Q: The target is a rhamnogalacturonan lyase domain-containing protein from Verrucomicrobiota: MSTKPQVLAWITCDSVYVDPATGKHTLLGIFSSLRAKEFPVVHPRMVWFLSFSDLTTGKHQLKMTIGLPMAEEEPRTIINREFESPGPQHRINLINDIHRLKFEEPGNYSILIEIDDQVVLASTFPIIAVNMPS

The starting design is an 81-residue minibinder: NELFSDEEIYKLLDEFYEYLKKLGDEEAEEIYEEALEAFKDKSPDEQEIVQVVFEILADYSSFSAADIRRLIQFLIYRLSQ

This is the structural model for those sequences.
Amino acid sequence: MSTKPQVLAWITCDSVYVDPATGKHTLLGIFSSLRAKEFPVVHPRMVWFLSFSDLTTGKHQLKMTIGLPMAEEEPRTIINREFESPGPQHRINLINDIHRLKFEEPGNYSILIEIDDQVVLASTFPIIAVNMPS
Amino acid sequence: NELFSDEEIYKLLDEFYEYLKKLGDEEAEEIYEEALEAFKDKSPDEQEIVQVVFEILADYSSFSAADIRRLIQFLIYRLSQ
């Protein structure tokens, strides 16, 4: 029986303020989907806030992919970074700032989060067309 | 959020089971039965279905990250139809 990293939170928001005196995080403009009138659309900036526990001491690799299932476009890696854990008893918050995220078409996109080549979360992220001509 | 009926879930899981069998997975029947039990008497939305199926798949050591990605993307595709 192996211990897996736990995803405590995954939150999309406009920005994160980090208090320089305390290190506390304030998440600003939380949302659950993106809406656009036209496609392709480029979303200029967002943050994918991630929180984990049960990570062994040392270096870990975080990878996050987004893709429209069964589309000809291959899934894209939008986060690929190293981070350190001081041990499994510690909770780790990661601020992932994403710029110029392009979506060619609306749809219910897949989200996969991997730590050390192991998927730890799979979910959806809707990109919604509004007032789109038929 | 749209909730899925028992009939829609049953159809989805039958399709997912057939997909697992096509991939040659020997654990397909166990996964199918576990998923049926997990959704019994429930009306989940899409995100709950994806999360529950992922959690089931994650307990089986035979799936690589690439396998899980492929299986979850298939599931989301069928849910969007």

How does it sit?

A: Its third and fourth helices lie against the target's strands around residues 108–114 and 119–124, and the loop carrying P69 and M70. Binder residues F54, I68, I72, I76 and Y77 supply nonpolar contact, with hydrogen bonds and a salt bridge alongside. All structures and effects here come from prediction, so real binding may differ.

Q: The first step is E30R, in helix 2, where the glutamate has no lasting target contact. What happens?

A: Predicted affinity is about the same. Arginine is also clear of the target, and the start remains the running best.

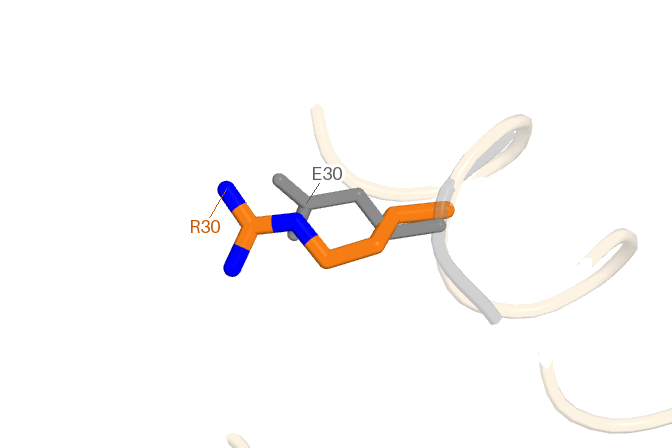
E30R, with no target residue near enough to draw; close-ups show old side chains in gray, new ones in orange and target residues in blue. Only one of the repeated predictions is pictured each time, with dashes for its possible hydrogen bonds; the description keeps to bonds found in a majority of the models.

Q: What about I76H, in helix 4? The isoleucine rests against target P69, S110 and T124.

A: The swap is computed to be unfavorable and is dropped. No reliable placement emerges; a polar ring probably fits this spot less well than a branched hydrocarbon.

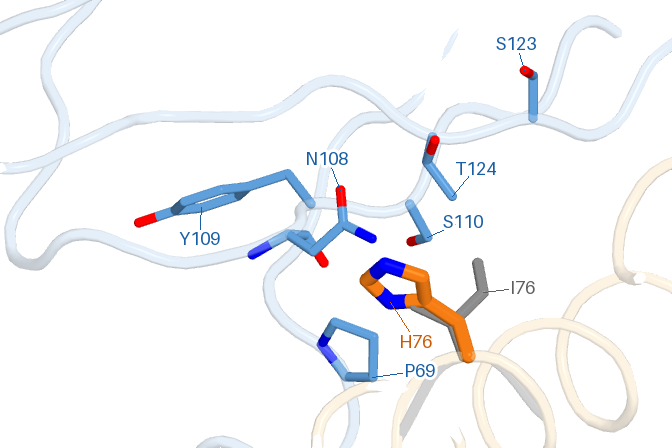
I76H overlaid on the earlier pose, near target P69, S110 and T124.

Q: And Q73K? This helix 4 glutamine touches target P69 and hydrogen-bonds to S110.

A: The variant is predicted to bind more weakly, so glutamine stays. The pose is uncertain, but lysine may be a poor substitute for a neutral amide beside S110.

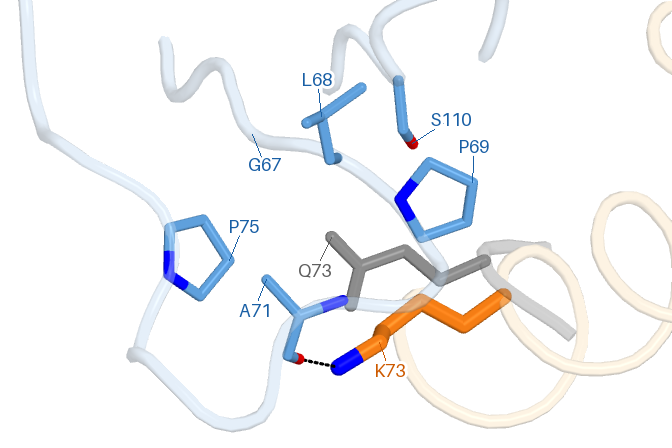
Q73K with target P69 and S110.

Q: Next is D41G+Q47T. Loop residue D41 is off the interface, while Q47 in helix 3 hydrogen-bonds to target S123.

A: Predicted affinity is higher, making this the running best. T47 hydrogen-bonds to target T124, binder Q51 takes over S123, and binder V50 now meets T124. G41 makes no lasting contact. The shorter threonine may let helix 3 settle in, though neither swap can be credited alone.

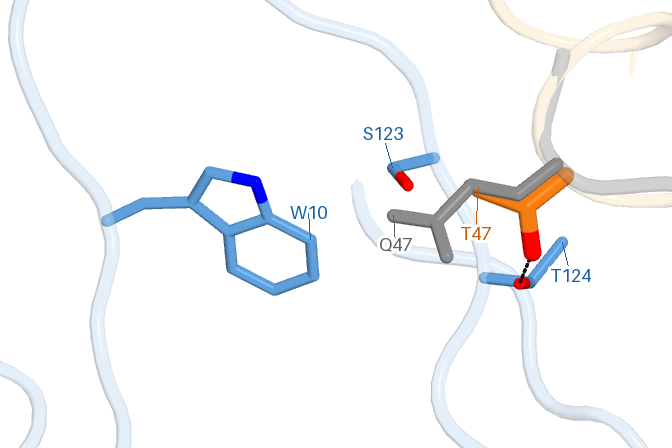
Q47T with target W10, S123 and T124.

Q: How about I68W+I76L, both in helix 4? I68 touches target V119, and I76 now touches P69, N108, S110 and T124.

A: Predicted affinity is far lower, and both isoleucines stay. With no dependable pose, the cause is open: tryptophan may be too bulky, or leucine may branch in the wrong place.

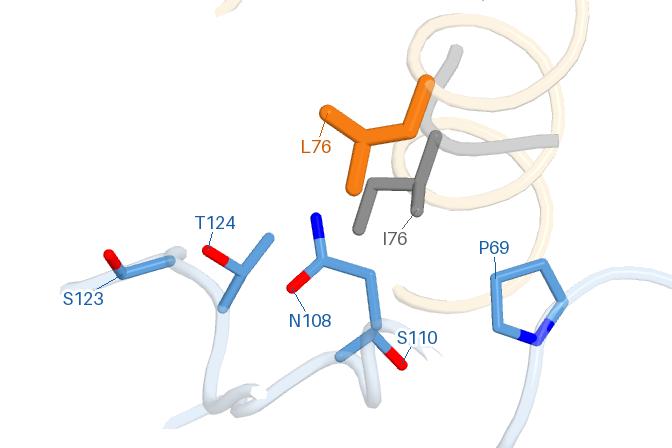
I76L with target P69, N108, S110 and T124.

Q: What does R70K+Q73I do in helix 4? R70 has no steady partner on the target; Q73 contacts P69 and bonds to S110.

A: The pair is computed to be unfavorable and is set aside. K70 stays free, while I73 touches P69 but cannot hydrogen-bond through its side chain. Losing the S110 bond is a plausible cause.

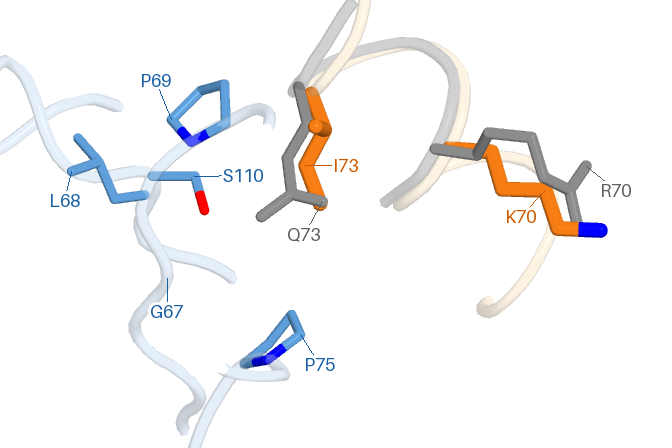
R70K+Q73I, with target P69, P75 and S110.

Q: And A58Q+I76Y? A58 in helix 3 grazes target K4, and I76 sits among P69, N108, S110 and T124.

A: This design is predicted to bind much more weakly and is discarded. Its placement is unreliable. Tyrosine may crowd the site, consistent with histidine's result, but A58Q could contribute.

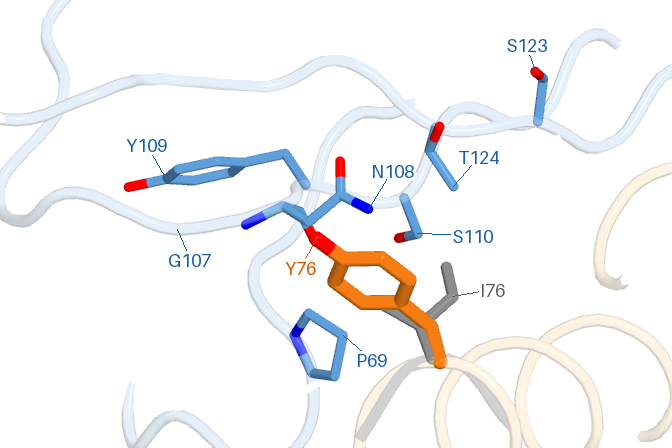
I76Y overlaid on the earlier pose, near target P69, N108, S110 and T124.

Q: Then F54D+R69N. F54 in helix 3 covers target V119 through A122. R69 in helix 4 touches P75 and L112 and forms a salt bridge with E114, near the like-charged K63.

A: The combination is computed to be strongly unfavorable and is not kept. No convincing pose appears. Aspartate puts charge against a nonpolar patch, and asparagine lacks arginine's reach and charge; either could be responsible.

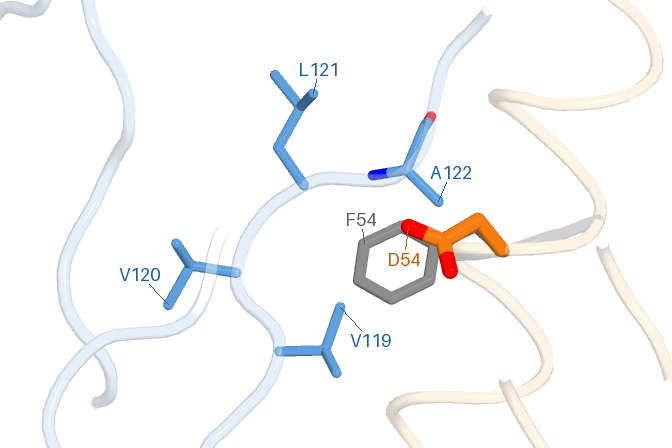
F54D overlaid on the earlier pose, beside target V119 through A122.

Q: What about E46M, in helix 3? The glutamate hydrogen-bonds to target N108.

A: The design is predicted to bind far more tightly and becomes the running best. M46 nestles against target N108 and T124, and binder S80 gains a hydrogen bond to N108, although R69 loses its salt bridge. Methionine probably covers this surface without the cost of pulling a charge out of water.

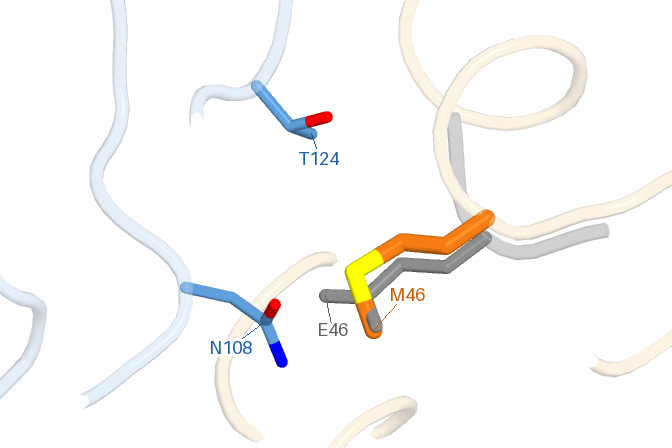
E46M with target N108 and T124.

Q: And L20M+R70K? Neither L20, in helix 1, nor R70 keeps contact with the target.

A: Predicted affinity is lower, so both are dropped. K70 forms a salt bridge with target E74 and touches P75, but the pose shifts. Binder M46 leaves N108 and T124 for A122, and T47 trades T124 for L121 and the A122 backbone. Those losses may outweigh the new bridge.

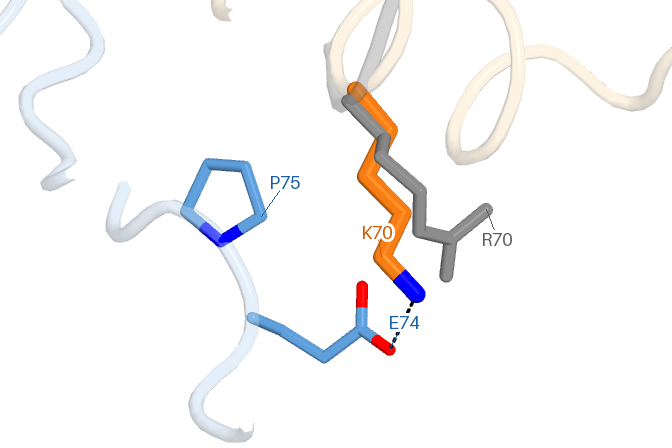
R70K with target E74 and P75, the old binder overlaid on the new pose.

Q: How does V50A fare? This helix 3 valine lies against target S123 and T124.

A: It is computed to be unfavorable, and valine stays. The binder adopts another pose, with A50 only brushing target L112, V119 and A122. Valine's extra bulk likely helps locate the helix.

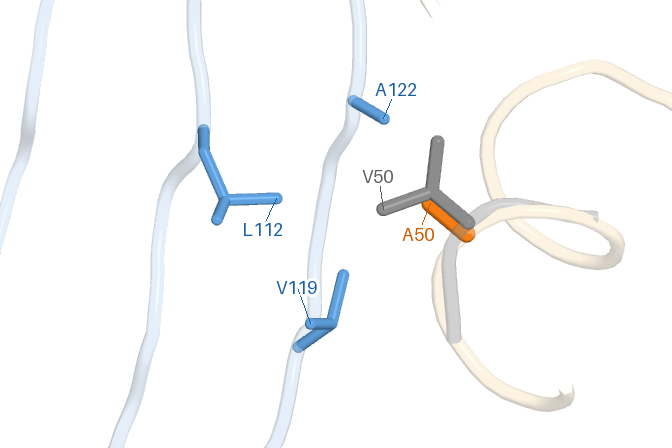
V50A with target L112, V119 and A122, the old binder overlaid on the new pose.

Q: What of T47N, where threonine hydrogen-bonds to target T124?

A: Predicted affinity is much lower, so threonine is retained. In a different pose, N47 touches target L121 and bonds to the A122 backbone. Hydrogen bonding alone seems insufficient; threonine's compact shape may matter too.

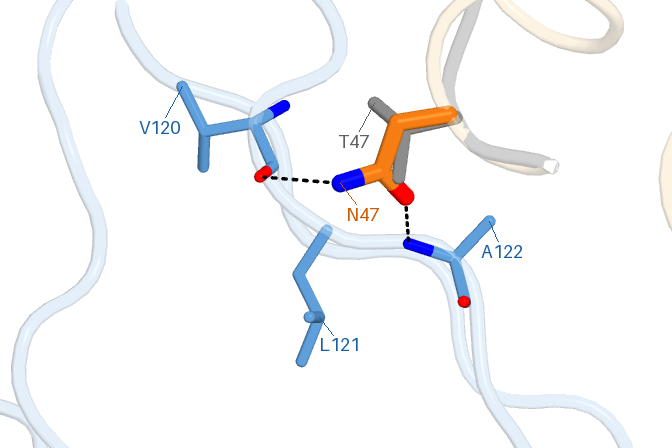
T47N with target V120, L121 and A122, the old binder overlaid on the new pose.

Q: And R78K, at a helix 4 position that does not engage the target?

A: The swap is computed to be about neutral and is not adopted. Lysine preserves the charge and likewise finds no partner.

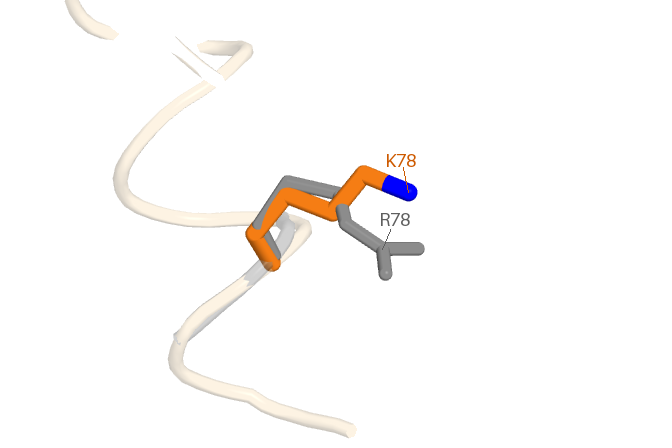
R78K, with no target residue near enough to draw.

Q: What does R70K do alone, given that arginine has no steady target contact?

A: Predicted affinity hardly moves, and arginine stays. K70 makes no lasting contact here. That points toward Q73I and L20M in the earlier pairs, though contacts do not explain why L20M would matter.

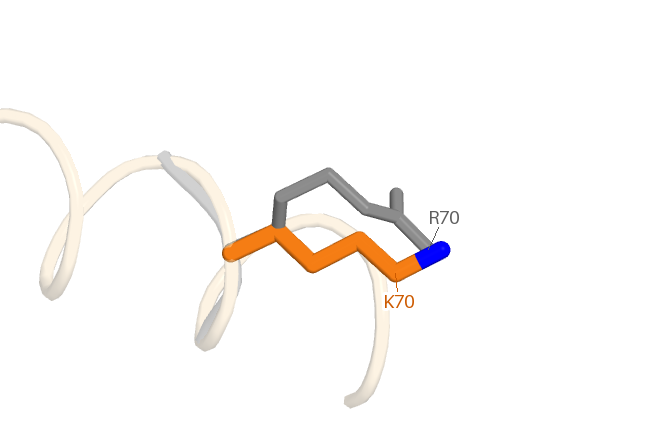
R70K, with no target residue in range.

Q: How about L12V, away from the interface in helix 1?

A: The variant is predicted to bind about as tightly. Valine does not reach the target either, and the running best stands.

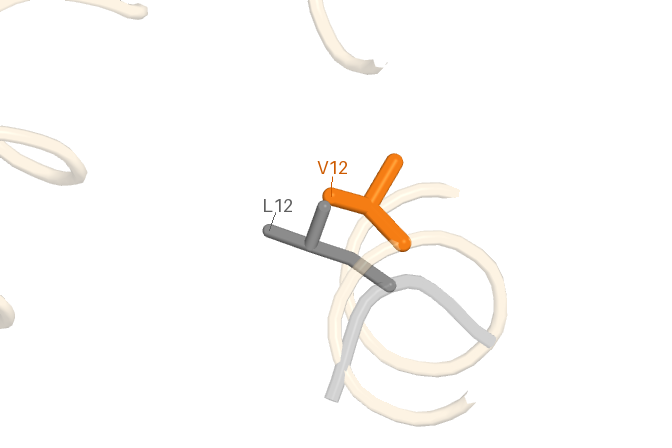
L12V, with no target residue close by.

Q: And E55N? This helix 3 glutamate just skims target K4.

A: Predicted affinity is essentially unchanged, so glutamate stays. Asparagine loses that faint contact, which apparently contributes little.

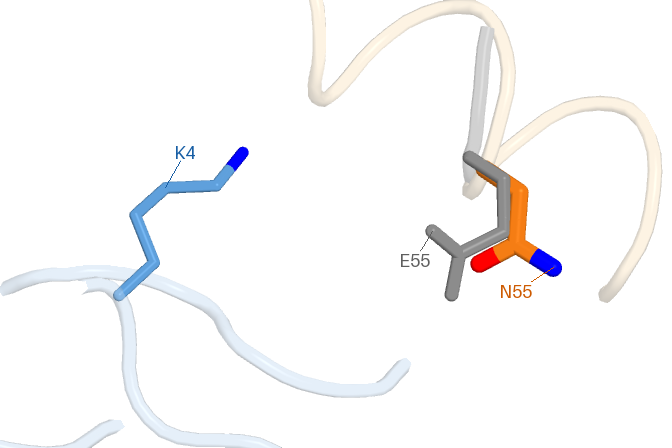
E55N with target K4.

Q: Which design is best overall?

A: The one carrying D41G+E46M+Q47T, predicted to bind far more tightly than the start, with a confidently modelled interface: NELFSDEEIYKLLDEFYEYLKKLGDEEAEEIYEEALEAFKGKSPDMTEIVQVVFEILADYSSFSAADIRRLIQFLIYRLSQ

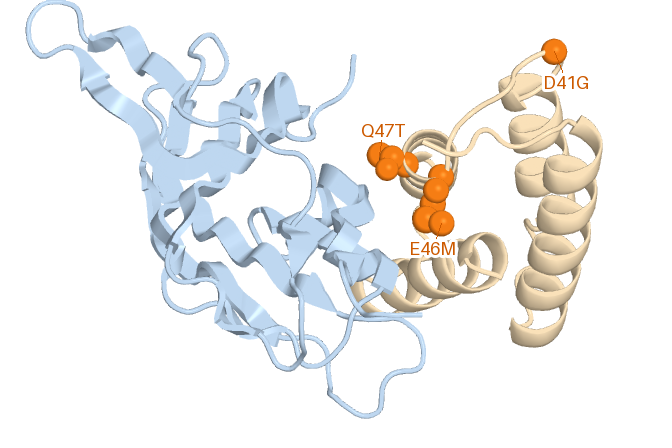
The final complex, with the target pale blue, the binder pale orange and side chains that differ from the start as orange spheres.

Q: What does this target want from a binder?

A: On binder helix 3, the predictions favor flexible, nonpolar M46 against target N108 and T124, compact T47 bonding to T124, and V50 filling the space by S123 and T124. Q51 bonds to S123, and aromatic F54 covers V119 through A122.

On helix 4, they favor branched I76 between target P69 and the strands, and an amide at 73 that bonds to S110. Binder I68, I72, R69 and Y77 add packing and S80 bonds to N108, though their individual worth is untested.

They disfavor glutamate at binder position 46, asparagine at 47, alanine at 50, lysine at 73 and histidine at 76. Paired swaps also caution against charge at 54, shortening 69, bulk at 68, a nonpolar 73, and leucine or tyrosine at 76. Close fit around target N108, S110 and T124 appears to matter more than the salt bridges at the edge.